The target is an ArsR family transcriptional regulator from Halobacteria.

Its sequence is: MDSEERVRAVTETLTEPRDASWAAEQAKVDYKTARKYLEKFVADGRLRTVENDRTTRYYPNPRRQFFAELENLAATHTKAELTDELIAMSERIEAWQETYEVADAGELRTTLDESLSVEKRRERERVVDDWEYTERVRTLVRHAIRLYDDLERFAATNSPAAVGAGGDG

Our starting minibinder is: SLSREYLEKEVYEKVAKKLEKFKEENPDFTEEEIAELAESLDELIKQHFKKRAGSPPIEALYKAVDVMFEVAAER

Here is the predicted structure of the unmutated complex.
């Protein structure tokens, strides 16, 4: 990968904001090069910034990430497959609600303050993490189903072959 | 399956294959250097599946993994 692709790759995975020094270290590029590409990515809408103590930190644009995930789901699954996944995730959430007698993962998290064996606490911590992850994916899948036909149309229009067929538009 | 357990297992298996290929391509790496790289890869994967901040697409995770291997090889 060239330097620009490296800086893009290390910043697209961020789960918390990072400064240019961090990006330069991770991508093994000099600071000025990293900052140049980070500023380009902000201008292109790939990254957002937050200012803290006169330090600029960069993080992935959540709206762009959201649509990228929806496009990937629609491209790799049929609508029927996504519907089956939605049902399975909902059933899994219901099973956790029944097993732990709680309404949601946040409520389960509050039970970690109780006197529990080490084994039971570790199990509940894992369940909380899996439940929160499942809720996020279920939200993505719901939107992918709702927008499926639009996402498929968008992917076909923007493919290299479709761009050539559609002309310069 | 879109379950965390299934996807995480699939990611770890693919990254392990990439690590074995990296070892074959870089025989001068010590076992300690390989272990440090494996630990960094493990942390990256764990952060991806952590739910609190939202996760990028899995394609982005694989690109970040590839950068980590490239950077390690250029040390």
């Amino acid at each position: 990968m060239d330097s620009e692709e490296r800086v893009r790759a290390v910043t697209e995975t961020l789960t918390e904001p990072r400064d240019a020094s961090w990006a330069a270290e991770q991508a093994k590029v000099d600071y000025k090069t990293a900052r140049k590409y980070l500023e380009k990515f902000v201008a292109d809408g790939r990254l957002r910034t937050v200012e803290n103590d006169r330090t600029t930190r960069y993080y992935p644009n959540p709206r762009r990430q959201f649509f990228a995930e929806l496009e990937n789901l629609a491209a790799t699954h049929t609508k029927a497959e996504l519907t089956d996944e939605l049902i399975a995730m909902s059933e899994r959430i219901e099973a956790w609600q029944e097993t732990y007698e709680v309404a949601d993962a946040g409520e389960l998290r509050t039970t970690l303050d109780e006197s529990l064996s080490v084994e039971k606490r570790r199990e509940r911590e894992r369940v909380v993490d899996d439940w929160e992850y499942t809720e996020r994916v279920r939200t993505l899948v719901r939107h992918a189903i709702r927008l499926y036909d639009d996402l498929e149309r968008f992917a076909a229009t923007n493919s290299p072959a479709a761009v050539g067929a559609g002309g310069d538009g | 399956s879109l379950s965390r357990e299934y996807l995480e297992k699939e990611v770890y298996e693919k990254v392990a294959k990439k690590l074995e290929k990296f070892k074959e391509e870089n025989p001068d790496f010590t076992e300690e250097e390989i272990a440090e790289l494996a630990e960094s890869l493990d942390e990256l994967i764990k952060q991806h599946f952590k739910k609190r901040a939202g996760s990028p697409p899995i394609e982005a995770l694989y690109k970040a993994v590839d950068v980590m291997f490239e950077v390690a090889a250029e040390r």

All the structures and effects on binding described here are computed predictions, with nothing measured in a laboratory.

If you make Leu2Tyr + Gly54Gln in this binder, predicted binding drops sharply. Both sit in loops: Leu2 nestles against target Leu73, Glu85 and Val137, while Gly54 grazes target Arg136. The variant cannot be placed reliably, so we can't tell which substitution hurts. The starting design remains our baseline, the best so far.

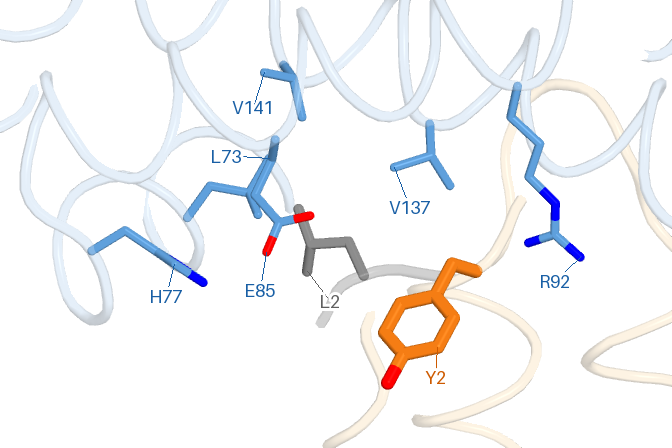
Leu2Tyr is overlaid on the earlier pose, old side chain gray and new orange, with target residues including Leu73, Glu85 and Val137 in blue. In every panel, a dashed line is a polar contact in that particular model; the discussion ignores those that don't recur across predictions.

In the next trial, Arg4Glu appears highly detrimental to predicted binding. Arg4, in the binder's first helix, forms a salt bridge with target Asp130 and hydrogen bonds to the backbone of target Asp129. These acidic neighbours probably repel a glutamate, and no dependable pose emerges.

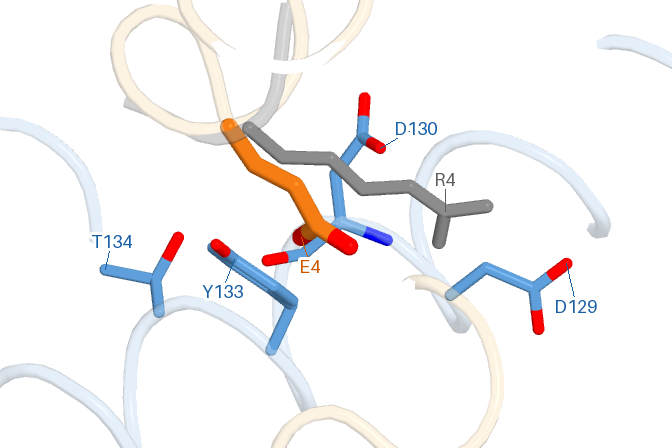
Arg4Glu is overlaid on the earlier pose beside target Asp129, Asp130 and Tyr133.

Modelling Val71Trp suggests much poorer binding. In the third helix, Val71 rests on target Ala27 and Lys28, whereas tryptophan meets target Met1, Val10 and Ala27. Binder Val67 loses its packing on target Arg6 and Val10, and binder Glu70 its salt bridge to Arg6. The bulky ring seems to dislodge its neighbours.

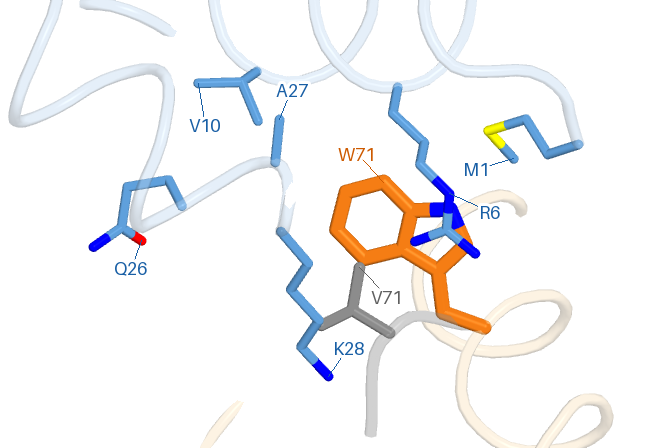
Val71Trp is shown among target Met1, Arg6, Val10, Ala27 and Lys28.

If you make Glu59Lys, predicted binding goes up. This third-helix glutamate only brushes target Asn72, and the lysine finds no lasting partner, so contacts don't explain the gain. Positive charge may simply suit an acidic target. Lys59 joins the baseline.

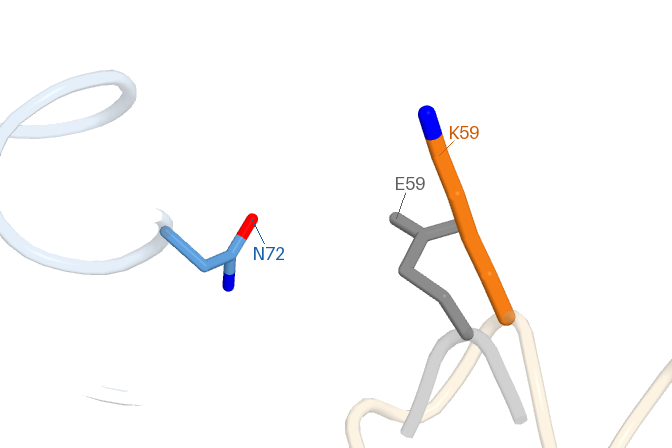
Glu59Lys is shown with target Asn72.

Ala53Glu + Glu74Tyr appears very damaging to modelled binding. Loop residue 53 loses its faint contact with target Arg136. In the third helix, Tyr74 keeps a backbone hydrogen bond to target Lys28, but gives up the packing there and the salt bridge to target Arg6. Losing that charge pair is a plausible cause, though Glu53 may contribute.

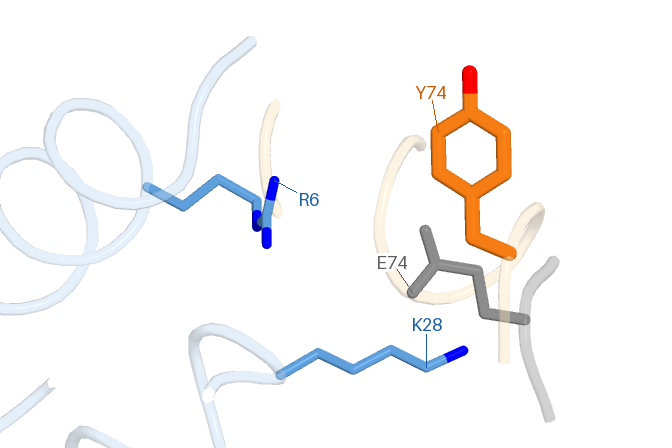
Glu74Tyr is shown with target Arg6 and Lys28.

The prediction for Leu44Phe + Phe49Tyr, both in the second helix, is far weaker binding. Leu44 skims target Thr13, and Phe49 leans on target Tyr133. The larger side chains might crowd the interface or the binder's own core, but without a trustworthy pose that remains a guess.

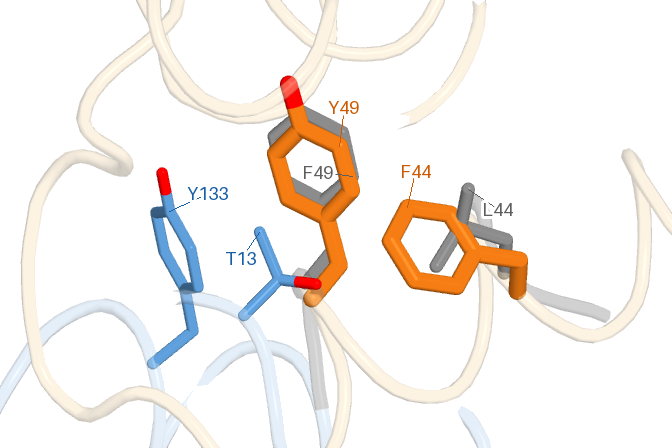
Leu44Phe + Phe49Tyr is overlaid on the earlier pose with target Thr13 and Tyr133.

Make Leu7Asp, and expected binding falls steeply. Leu7 has only marginal contact with target Tyr133, yet the variant has no convincing placement. Aspartate is charged and a poor helix former, so it may unsettle the binder's first helix.

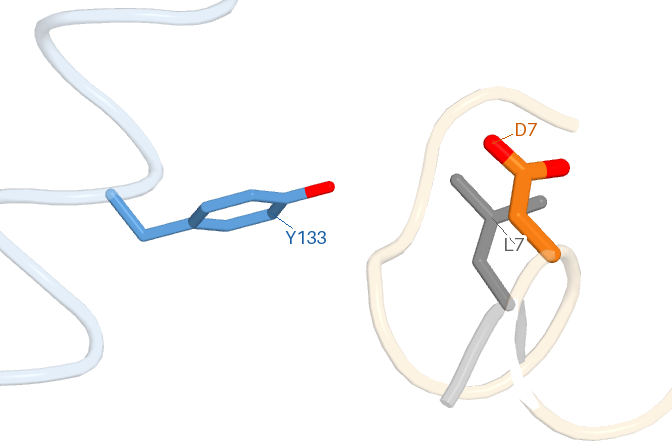
Leu7Asp is shown beside target Tyr133.

Glu10Lys + Pro56Ala appears beneficial to predicted binding. Position 10, in the first helix, has no stable target contact either way. Near the start of the third helix, Pro56 lies on target Thr13, while Ala56 sits against target Glu69 and Asn72 and hydrogen bonds to Glu69 through its backbone. Binder Ser55 also gains a hydrogen bond to Asn72. Alanine has the backbone NH that proline lacks, which could explain the gain, although Lys10 may help too. Both enter the baseline.

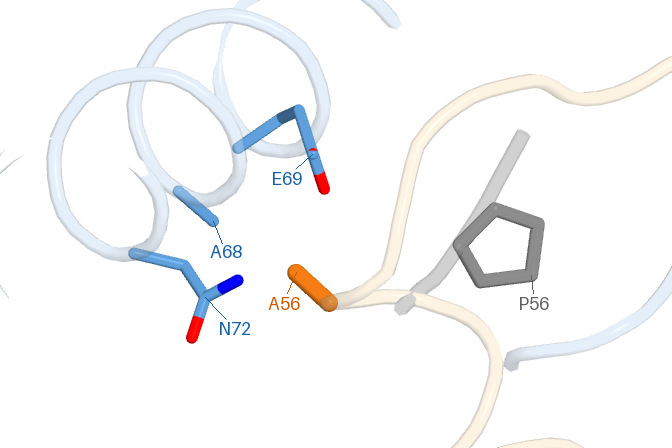
Pro56Ala is shown near target Glu69 and Asn72, with the old binder overlaid on the new pose.

Modelling Arg52Phe + Ala53Gly suggests essentially unchanged binding. In this loop, Phe52 settles onto target Thr13 and Thr15, which arginine only grazes, while Gly53 gives up alanine's packing on target Tyr133, Arg136 and Val137. Gains and losses may cancel, and we keep the baseline.

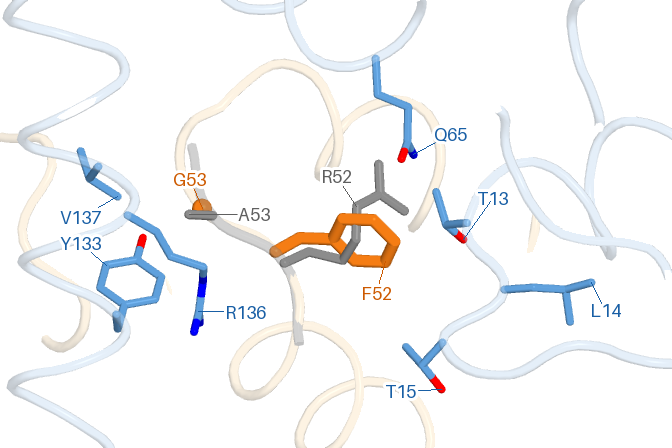
Arg52Phe + Ala53Gly is shown with target Thr13, Thr15, Tyr133 and Arg136.

If you make Leu2Phe + Pro57Ala, computed binding improves. Phe2 retains target Leu73, Glu85 and Val137 and also reaches His77 and Val141, apparently filling this largely hydrophobic patch more fully. Ala57 makes a backbone hydrogen bond to target Glu69, which the proline only brushes. Either substitution could be responsible, and both are carried forward.

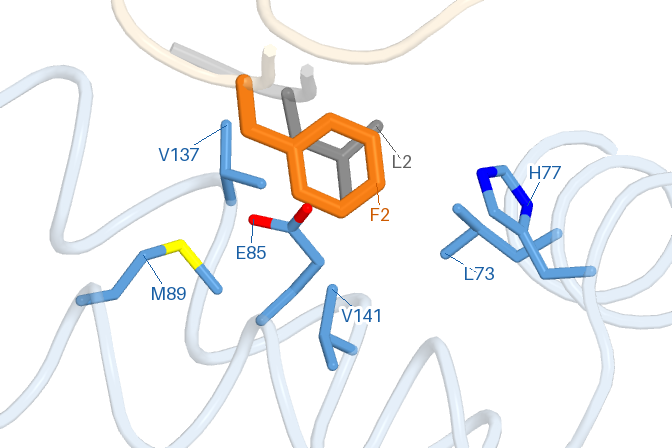
Leu2Phe is shown among target Leu73, His77, Glu85, Val137 and Val141.

Phe2Ser + Gly54His appears strongly detrimental to predicted binding. Small, polar Ser2 leaves that patch, and binder Leu7 and Phe49 come away from target Tyr133. His54, like glycine, makes only glancing contacts. A lost hydrophobic anchor is the likely cause, but as in the first trial, replacing Gly54 may also strain its loop.

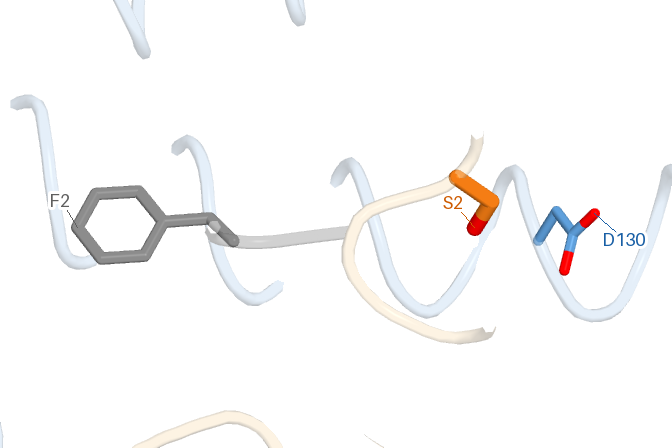
Phe2Ser is shown with target Asp130, with the old binder overlaid on the new pose.

For Leu7Met + Lys51Asn, the prediction is about the same binding. Met7 sits more loosely on target Tyr133 than leucine now does, and Asn51, ending the second helix, lies against target Thr15 just as lysine does. Both seem tolerated, but neither is kept.

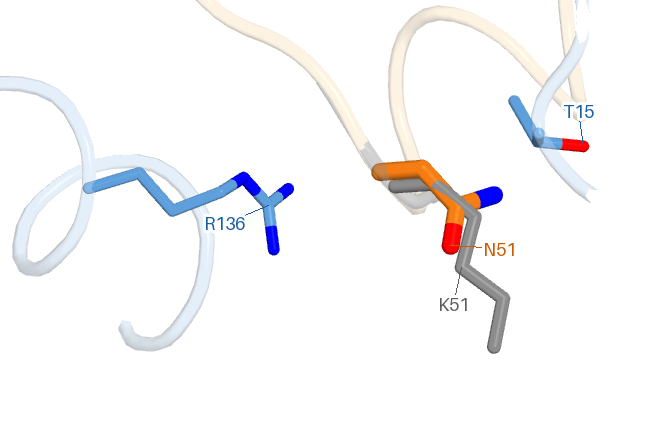
Lys51Asn is shown with target Thr15 and Arg136.

Make Arg52Thr + Lys63Ile, and predicted binding goes down. In this baseline, Arg52 hydrogen bonds to the backbone of target Glu12. The shorter threonine loses that link while keeping its own backbone bond to target Arg136. Ile63, in the third helix, gains packing on target Met1. Lost reach at 52 may be the cost, though this trial doesn't isolate it.

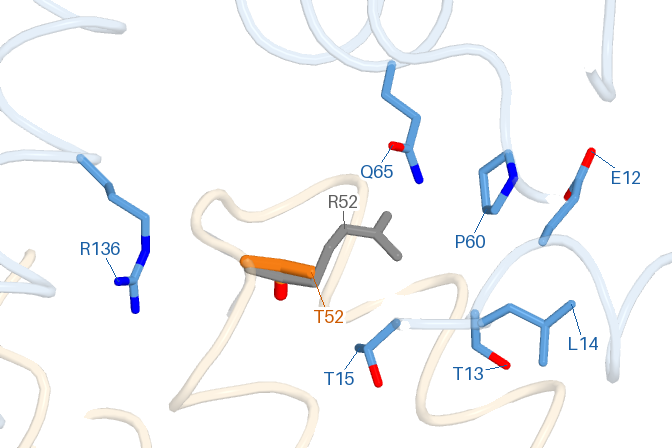
Arg52Thr is shown with target Glu12, Thr13, Thr15 and Arg136.

Arg52Phe + Ala60Leu appears inconsequential for modelled binding. Phe52 loses arginine's hydrogen bonds but spreads across target Thr13, Leu14, Thr15 and Gln65, which may compensate. In the third helix, Leu60 touches target Glu12 more lightly than alanine does. The baseline stands.

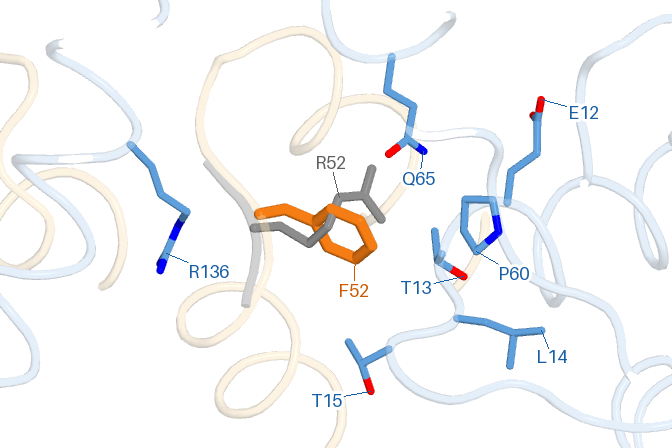
Arg52Phe is shown with target Thr13, Leu14, Thr15 and Gln65.

Modelling Asp66Ser suggests little change in binding. Either side chain at this third-helix position merely skims target Met1, so there seems little to gain or lose. Asp66 stays.

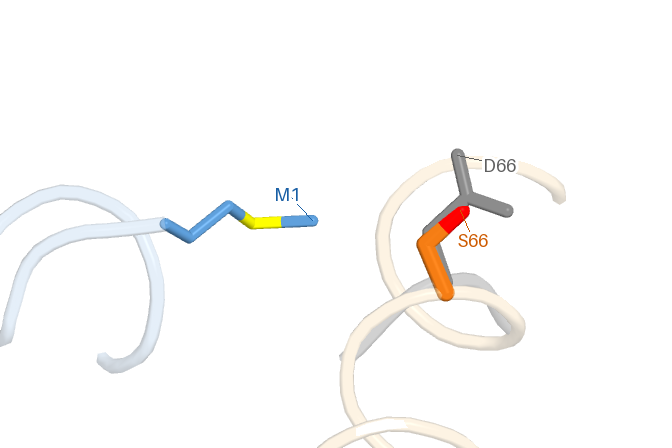
Asp66Ser is shown beside target Met1.

If you make Arg52Val + Leu61Thr, expected binding weakens. Val52 loses the hydrogen bonds to target Glu12 and Arg136 without the packing that phenylalanine offers. Position 61 remains at the edge of target Thr13, but binder Ala64 loses its hold on that residue, so a disturbed third helix may also contribute.

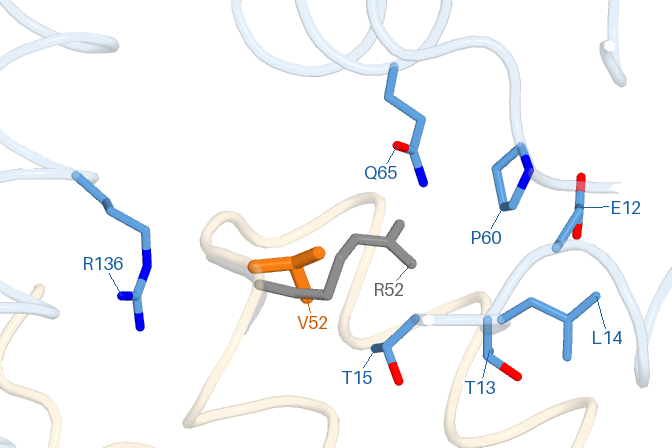
Arg52Val is shown with target Glu12, Thr13 and Arg136.

The best design overall therefore carries Leu2Phe + Glu10Lys + Pro56Ala + Pro57Ala + Glu59Lys. It is predicted to bind far better than the start, with a confidently modelled interface.

Its sequence is: SFSREYLEKKVYEKVAKKLEKFKEENPDFTEEEIAELAESLDELIKQHFKKRAGSAAIKALYKAVDVMFEVAAER

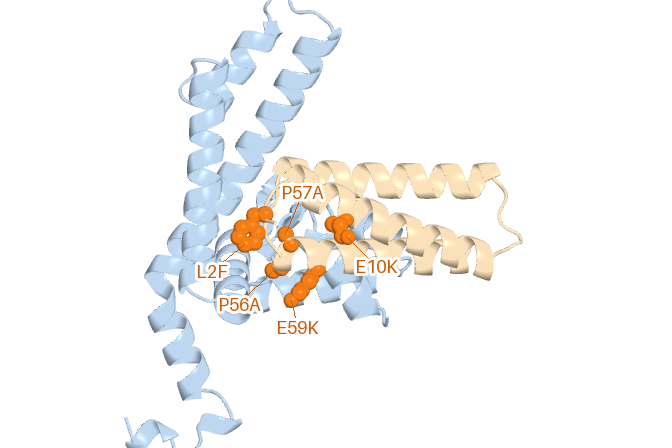
The whole complex shows the target in pale blue and the binder in pale orange, with substituted side chains as orange spheres.

So what does this target want? The predictions favor a large hydrophobic side chain such as phenylalanine at binder position 2, against target Leu73, Val137 and Val141. They favor arginine at 4, near target Asp129 and Asp130, and nonpolar residues at 7 and 49 around target Tyr133. At 52, long arginine or broad phenylalanine seems preferable to short, branched threonine or valine.

In the binder's third helix, they favor alanine over proline at 56 and 57, offering backbone NH groups to target Glu69. Further along, the compact Val67 and Val71 provide packing, and Glu70 and Glu74 pair with target Arg6. Lysine at 59, and possibly at 10, is predicted to help without steady contact.

The predictions argue against acidic residues at 4 or 7 and tryptophan at 71. Less certainly, because these substitutions come paired with others, they also discourage serine or tyrosine at 2, enlarging 44 and 49 together, replacing Gly54, and giving up the negative charge at 74.